Shaping an antibody Fv against a DUF551 domain-containing protein

The target, a DUF551 domain-containing protein from Enterobacterales, possibly shown as one domain: MANDNNGWIRCDEQLPLANRRVLVTTIYGHVVEAIRLKGNSFNRYGKEVAATHWQDLPEPAKKGIGNGK

The starting antibody Fv: VH: QVQLQESGPGLVKPSETLSLTCAVSGYSISGLSVWGWIRQPPGKGLEWIGSIFSDGNTYYNPSLKSRVTISVDTSKNQFSLKLSSVTAADTAVYYCAGGKFGKIYFDNWGQGTLVTVSS VL: QSVLTQPPSVSAAPGQKVTISCSGSSSDIEILKISWYQQLPGTAPKKLIYDNNKRASGIPDRFSGSKSGTSATLGITGLQTGDEADYYCGTALFSGVFVFGGGTKLEIK

A model of the two together, with the target as the first chain:
């Protein structure tokens, strides 16, 4: 398991569950939000994303009132 | 420094396969790198054909994807383009180009080679 | 539909300033980084600007790039007859596909 890569997980080792919204790193090094679709693909606003790594979205910032539980 | 040079037939018959090779010097093609093909029909703009990355993945222009294969021969420090089922519309100057892995631009370009599809 | 749209041509006199636009059709362009290439007559393109506004090695500071929203701009000041060329913007999409704008011919009168 690759830790210390700022939480990035290689897509060729493990994929997030289908329909999960995640951050991805693209083949060109962009960092964007995408949704993992059924199969091995990622999608952002209806367009394919060529992802090499993913990680979970961070928890929202706290604004003095709880950010939900 | 990194230098790229295209080679291949300058004349290809319609319906046949266009085949070009790019020789790379001054850098190992097996390093962290991206290698691509770009073409330019006479008097027209640049069209990216496709790229091959050091991880072996290929990405192609969707308009050409069904006819394009890009491959690497690490023993010769070369990469190649095959474009099948050519027509007169494929007449163009073909450039090979390269850049570092994870970069979104092409640093080094070959001089280009004209390929004419003659019917 | 073109992802990056450029005017077909611009013209200006020696010593003047010109700008060349590159308009993106998608909000993704706000995040993507634009590069610019200069193609002198009869030659291969060369990198001019990368990462929206950084000059390639050896490019004089009279060439500049910027991006605002979905539109990128190449600026050239102190125009010289040797600047007569075609100029292309380009970017890599999230899909792994690379695209060029249609190109802009700069004529120096």
């Amino acid at each position: 398991m690759a830790n210390d890569n700022n939480g990035w997980i290689r897509c060729d080792e493990q994929l997030p569950l289908a329909n999960r919204r995640v951050l991805v790193t693209t083949i060109y090094g962009h960092v964007v939000e995408a949704i993992r679709l059924k199969g091995n693909s990622f999608n952002r606003y209806g367009k394919e994303v060529a992802a090499t790594h993913w990680q979970d979205l961070p928890e929202p910032a706290k604004k003095g009132i709880g950010n939900g539980k | 420094q990194v230098q790229l040079q295209e080679s291949g037939p300058g004349l290809v018959k319609p319906s046949e396969t266009l085949s070009l090779t790019c020789a790379v010097s001054g850098y190992s093609i097996s390093g962290l790198s991206v290698w691509g093909w770009i073409r330019q029909p006479p008097g027209k703009g640049l069209e990216w054909i496709g790229s091959i990355f050091s991880d072996g993945n290929t990405y192609y222009n969707p308009s050409l994807k069904s006819r394009v294969t890009i491959s690497v021969d690490t023993s010769k420090n070369q990469f190649s383009l095959k474009l099948s089922s050519v027509t007169a519309a494929d007449t163009a100057v073909y450039y090979c180009a390269g850049g570092k892995f994870g970069k979104i631009y092409f640093d080094n370009w070959g001089q280009g080679t004209l390929v004419t599809v003659s019917s | 539909q073109s992802v990056l749209t450029q005017p077909p041509s611009v013209s200006a006199a020696p010593g003047q300033k010109v700008t060349i636009s590159c308009s993106g059709s998608s909000s993704d362009i706000e995040i993507l980084k634009i590069s610019w290439y200069q193609q002198l007559p009869g030659t291969a393109p060369k990198k001019l600007i990368y990462d929206n506004n950084k000059r390639a090695s050896g490019i004089p500071d009279r060439f500049s790039g910027s991006k605002s929203g979905t539109s990128a701009t190449l600026g050239i000041t102190g125009l010289q007859t040797g600047d007569e060329a075609d100029y292309y913007c380009g970017t890599a999409l999230f899909s792994g596909v690379f695209v060029f704008g249609g190109g802009t011919k700069l004529e120096i009168k």

The site centres on target loop residues I27 and Y28 and strand residues G29 and H30, with V32, R44 and A50 nearby. At the start, VH F53, Y59 and F101 rest against I27, while VH F53, VH I104 and VL A92 meet Y28. VL L32 and F94 lie against H30, and the backbones of VL F94 and G96 hydrogen-bond to A50 and Y28, respectively.

All structures and binding effects here are inferred by computation, not observed. Residues are numbered sequentially along each chain. Each round mutates the working design, the best so far, and is compared with it.

Should we expect VL A92V/F94Y to leave binding intact, or change it? The prediction is a large change for the worse. In CDR-L3, A92 sits against target Y28, and F94 against H30, V32 and R44. The variant has no reliable bound structure. Both mutations add bulk and may crowd the interface, but their effects cannot be separated.

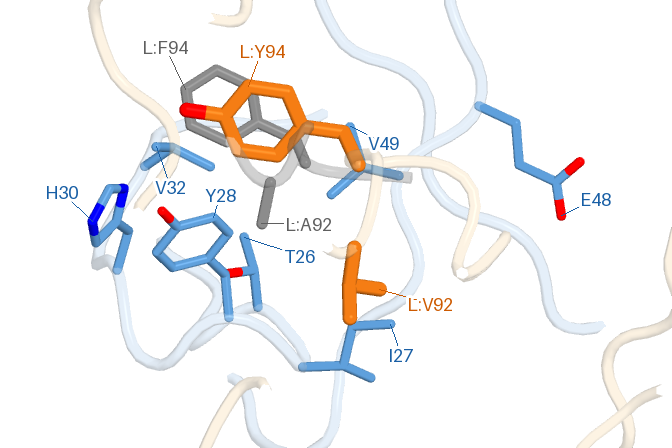
VL A92V/F94Y near target Y28, H30 and V32, with old side chains gray, new ones orange and target residues blue. Each close-up shows one of several predicted models, with close polar atoms joined by dashes; the text counts only contacts that most of the models share.

Does VH G99I lose or gain affinity relative to the working design? It is predicted to gain, and the mutation is kept. G99, in CDR-H3, has no lasting contact with the target, whereas isoleucine reaches target Y28 and plausibly fills empty space beside the ring. VH F53 leaves Y28, but VH V34 now meets I27 and Y28, and VH S51 hydrogen-bonds to Y28.

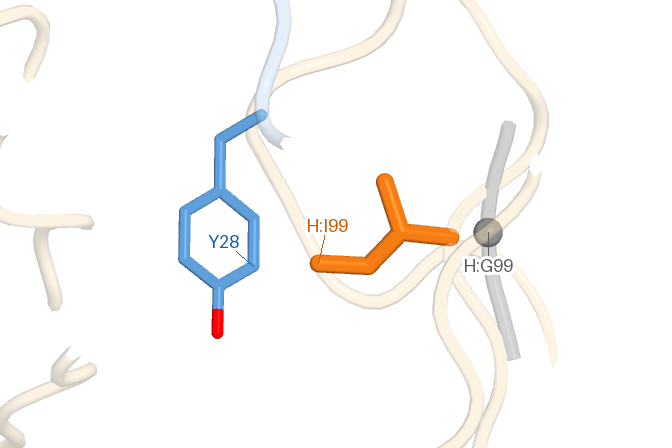
VH G99I beside target Y28, with the old binder laid onto the new pose.

Is it true that VL A92Y would leave binding unaffected? No, predicted binding drops sharply. A92 lies against target Y28 and, in the working design, hydrogen-bonds to H30 through its backbone. With tyrosine, no dependable complex emerges, which suggests that a ring cannot fit where the methyl group sits.

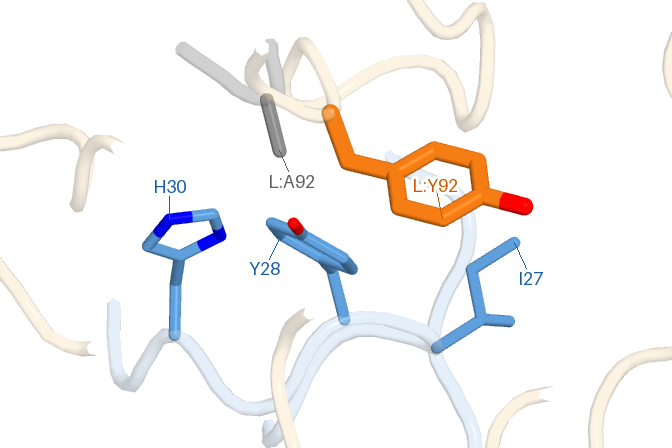
VL A92Y with target I27, Y28 and H30.

If we introduce VH I104M, does binding go down? No, in the model it goes up substantially, and the mutation carries forward. Isoleucine at this CDR-H3 position contacts target Y28 and H30, and methionine adds G29 between them. Its longer, unbranched side chain probably settles over the surface that glycine leaves open. VH F101 also picks up target T52, and the gain comes despite losing the VH S51 hydrogen bond.

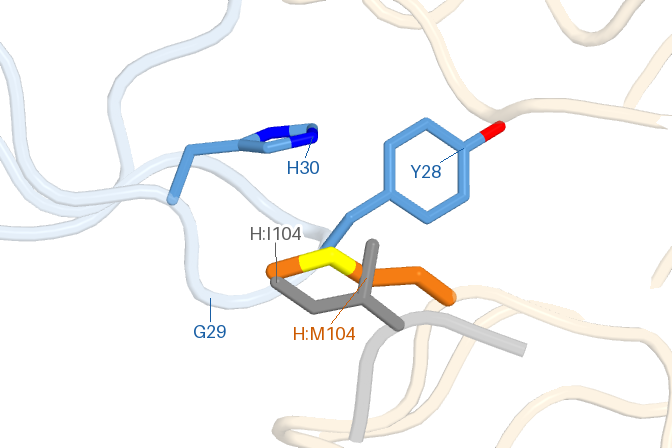
VH I104M with target Y28, G29 and H30.

Will VL I31V preserve binding, or change it? Predicted binding is about the same, so the working design stays. I31, in CDR-L1, only grazes target R44, and the shorter valine makes no persistent contact. Neighbouring VL L32 also comes away from target H30, suggesting that this edge of the interface contributes little.

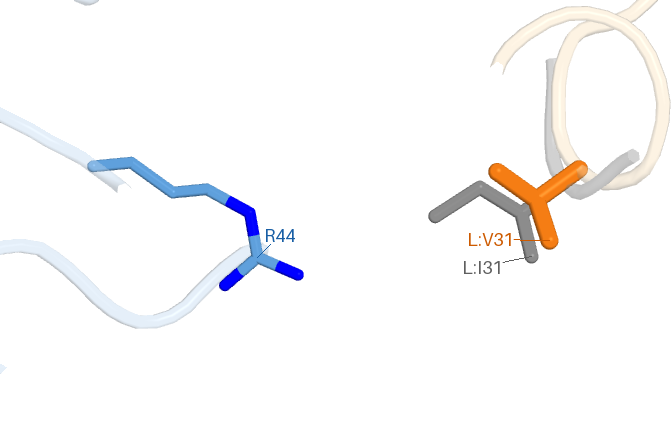
VL I31V near target R44.

Does the VH G102V variant lose or gain affinity? It is computed to lose a great deal. G102, in CDR-H3, skims target Y28 and G29. Valine presses against Y28, and VH F53 and VL F94 gain contacts too, but VH I99 loses Y28, V34 loses I27 and F53 loses T52. The branched side chain may displace better packing or restrict a loop shape that glycine allows.

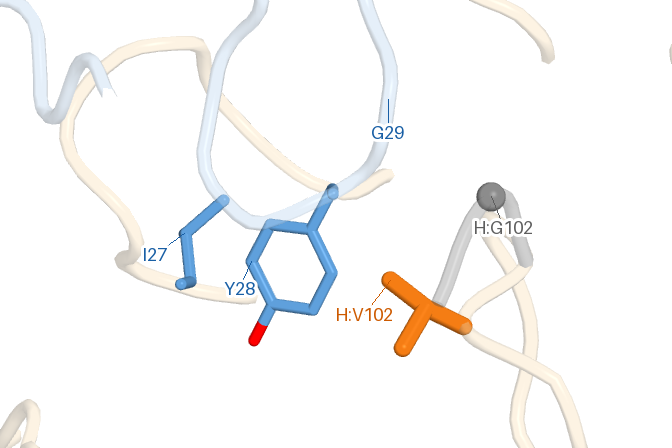
VH G102V with target I27, Y28 and G29.

Would binding be unaffected by VH Y59H with VL A92V? No, it is predicted to fall. Y59, in CDR-H2, covers target I27 and A50, while the smaller, more polar histidine only brushes A50. VL V92 keeps alanine's contacts and adds packing on H30, so valine can fit here, at least in this pairing. Contacts shift elsewhere too, including the loss of target T52. Poorer cover of I27 is a plausible cause, though neither mutation is tested alone.

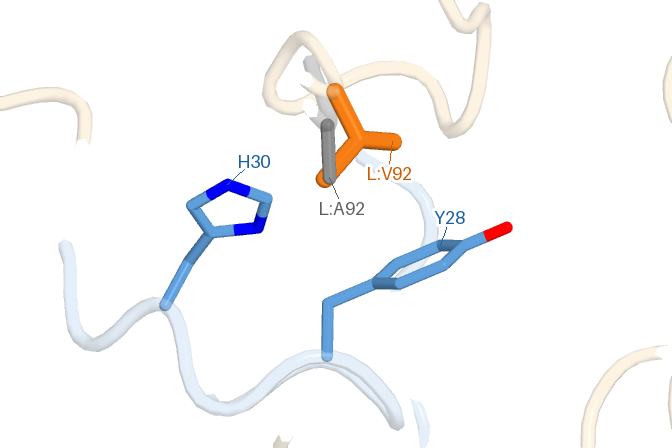
VL A92V with target Y28 and H30.

If we combine VH F53L and VL L93E, does binding go down? No, it is expected to rise, and both mutations join the working design. In CDR-H2, leucine keeps phenylalanine's hydrophobic contact with target I27 but gives up T52, while VH F101 moves from target T52 to H53. VL 93 lies only lightly against target Y28 and H30, as either leucine or glutamate. These contacts do not explain the gain or show which mutation supplies it.

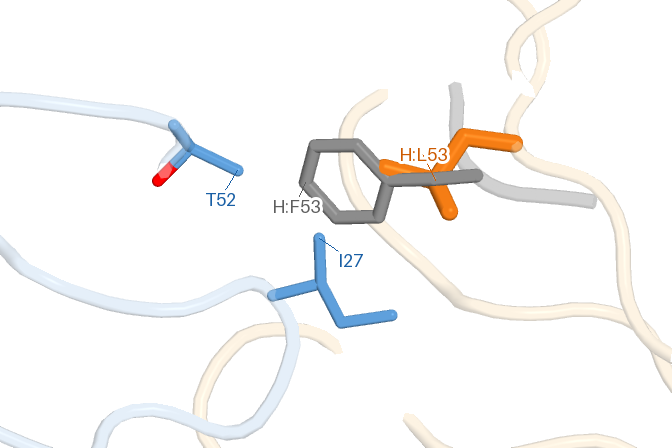
VH F53L with target I27 and T52.

Should we expect VH G102M/M104L to leave binding intact? No, the model puts it much lower. M102 reaches target T25 in place of glycine's light contacts with I27, Y28 and G29. L104 holds Y28 and H30 but misses G29. A new salt bridge from VL D28 to target K47 does not compensate. Either mutation could be responsible, since earlier rounds favor both glycine at 102 and methionine at 104.

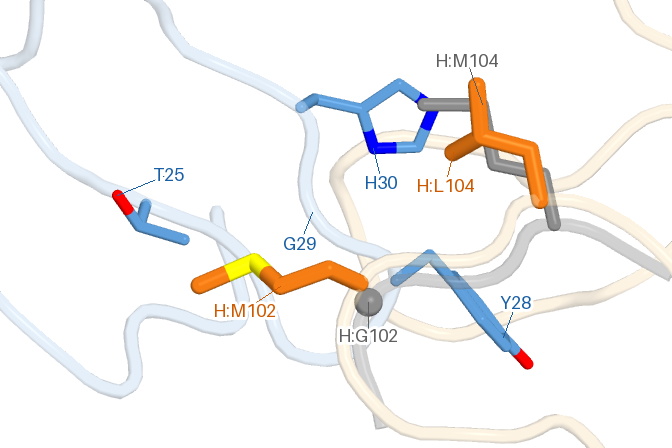
VH G102M/M104L with target T25, Y28, G29 and H30.

Does VL A92Y lose or gain affinity in the present working design? It loses heavily in the prediction. Alanine still rests on target Y28 and hydrogen-bonds to H30, and tyrosine again yields no trustworthy bound structure. The mutations adopted since the earlier attempt have apparently made no room for a ring.

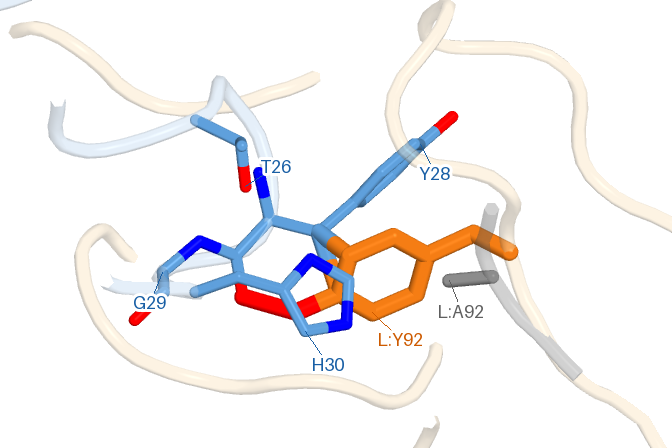
VL A92Y with target T26, Y28, G29 and H30.

Is it true that VH M104N with VL F94Q would leave binding as it is? No, modelled binding drops. Asparagine barely reaches target Y28, where methionine spans Y28, G29 and H30. Glutamine keeps H30 and the backbone hydrogen bond to A50, but loses V32. Both mutations replace hydrophobic packing with a polar amide, so either may contribute.

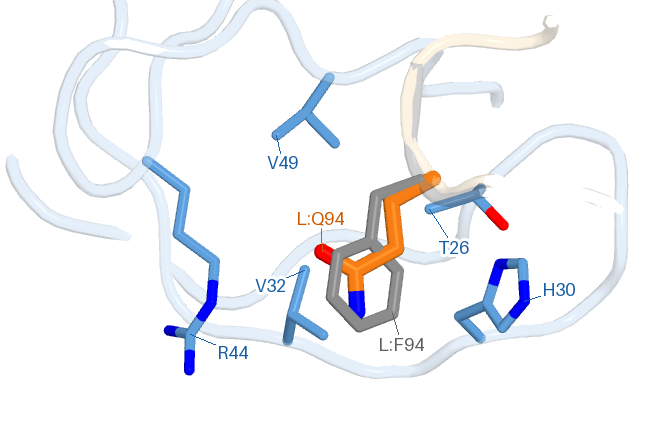
VL F94Q with target T26, H30, V32, R44 and V49.

If we introduce VH Y59D, does binding go down? Yes, the predicted drop is large. Tyrosine's broad ring lies on target I27 and A50, and aspartate hardly reaches either. A short, charged side chain is a poor partner for these nonpolar residues. Together with the histidine variant, this suggests that the cover tyrosine provides matters.

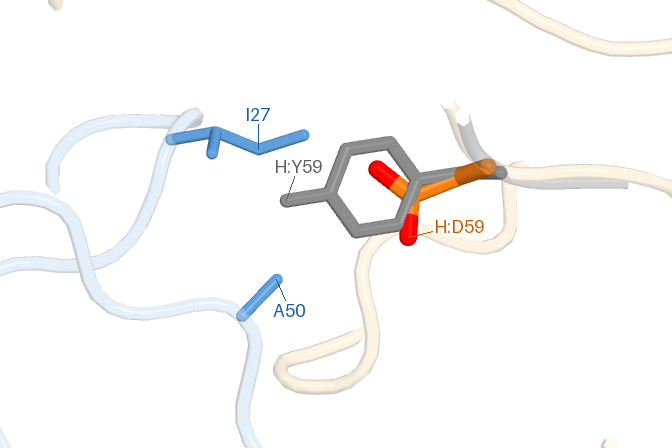
VH Y59D with target I27 and A50.

Will VH M104I with VL V97N leave binding intact, or change it? It is predicted to become far weaker. Returning to isoleucine keeps target Y28 and H30 but gives up G29, undoing an earlier gain. VL 97, in CDR-L3, stays at the fringe of Y28 with either side chain. The reversal probably explains at least part of the loss, though the polar asparagine may add a cost of its own.

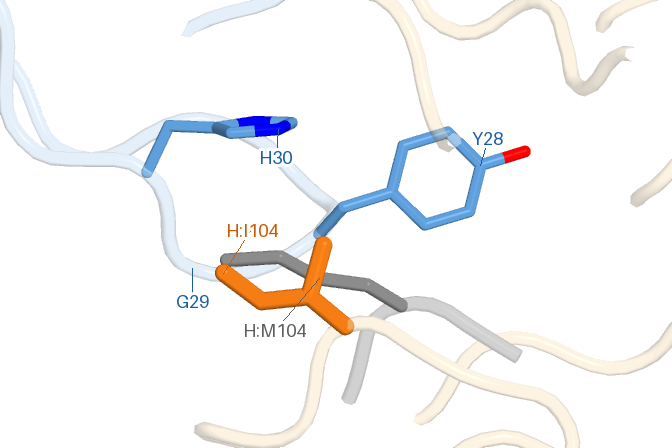
VH M104I with target Y28, G29 and H30.

Does VH K103R lose or gain affinity? Neither, as far as the prediction shows, and lysine stays. Both side chains are long and positively charged, and at this CDR-H3 position both merely graze target Y28. The salt bridge from VL D28 to target K47 appears here too, without evident benefit.

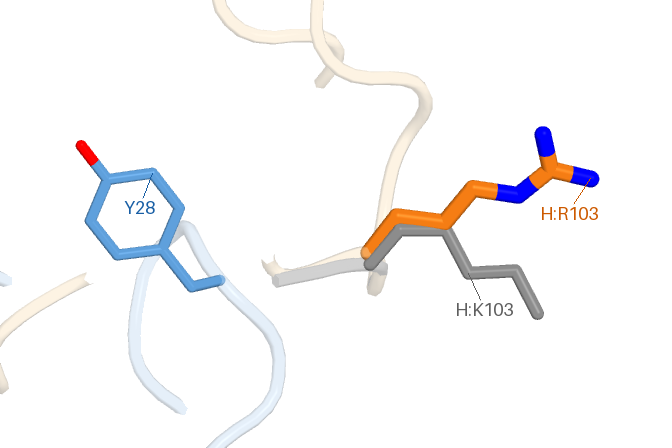
VH K103R near target Y28.

Would VL E93N leave binding unaffected? No, computed binding falls steeply. Glutamate and asparagine make similarly faint contact with target Y28 and H30. VL L32 loses H30, while VL D28, F94 and S95 gain contacts with target K47, R44 and E48, respectively. The contacts do not account for so large a drop. Glutamate's negative charge may suit a site near target R44 and K47, but no salt bridge from E93 supports that idea.

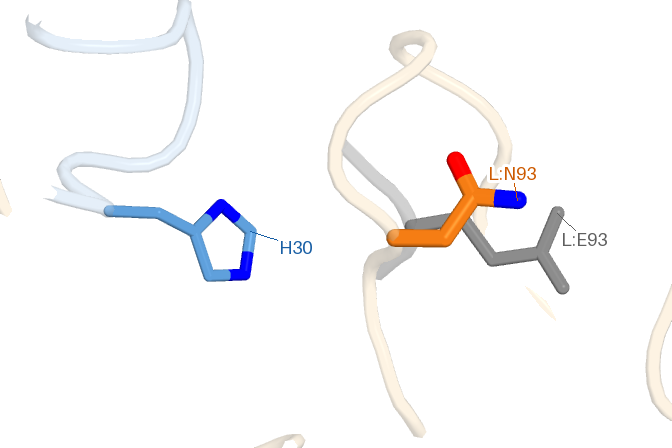
VL E93N beside target H30.

The best design overall carries VH F53L/G99I/I104M and VL L93E. It is predicted to bind far better than the start, and its interface is modelled with confidence.

Its sequences are: VH: QVQLQESGPGLVKPSETLSLTCAVSGYSISGLSVWGWIRQPPGKGLEWIGSILSDGNTYYNPSLKSRVTISVDTSKNQFSLKLSSVTAADTAVYYCAGIKFGKMYFDNWGQGTLVTVSS VL: QSVLTQPPSVSAAPGQKVTISCSGSSSDIEILKISWYQQLPGTAPKKLIYDNNKRASGIPDRFSGSKSGTSATLGITGLQTGDEADYYCGTAEFSGVFVFGGGTKLEIK

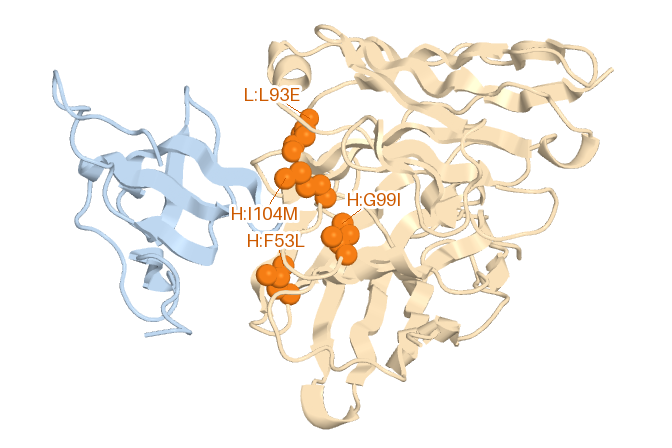
The whole final complex, with the target pale blue, the binder pale orange and side chains that differ from the start as orange spheres.

The predictions favor a close, largely hydrophobic fit around target I27 through H30. Y28 is the hub, met by VH V34, I99 and M104 and VL A92, with a hydrogen bond from the VL G96 backbone. Isoleucine suits VH 99, and flexible methionine suits VH 104, where it alone among the residues tried also covers G29. Target I27 is best served by nonpolar neighbours: VH V34, VH L53 and the ring of VH Y59, which extends to A50. VL F94 supplies an aromatic face for H30 and V32, and its backbone bonds to A50.

The models also favor staying small at VL 92 and keeping glycine at VH 102. Glutamate is preferred to asparagine at VL 93, for reasons that remain unclear. They argue against a ring at VL 92, a short charged residue at VH 59 and, less certainly, polar replacements at VH 104 or VL 94. Conservative swaps at VL 31 and VH 103 make little predicted difference, and the outlying salt bridge to target K47 never accompanies a gain, so it is no reason to give up packing at the centre.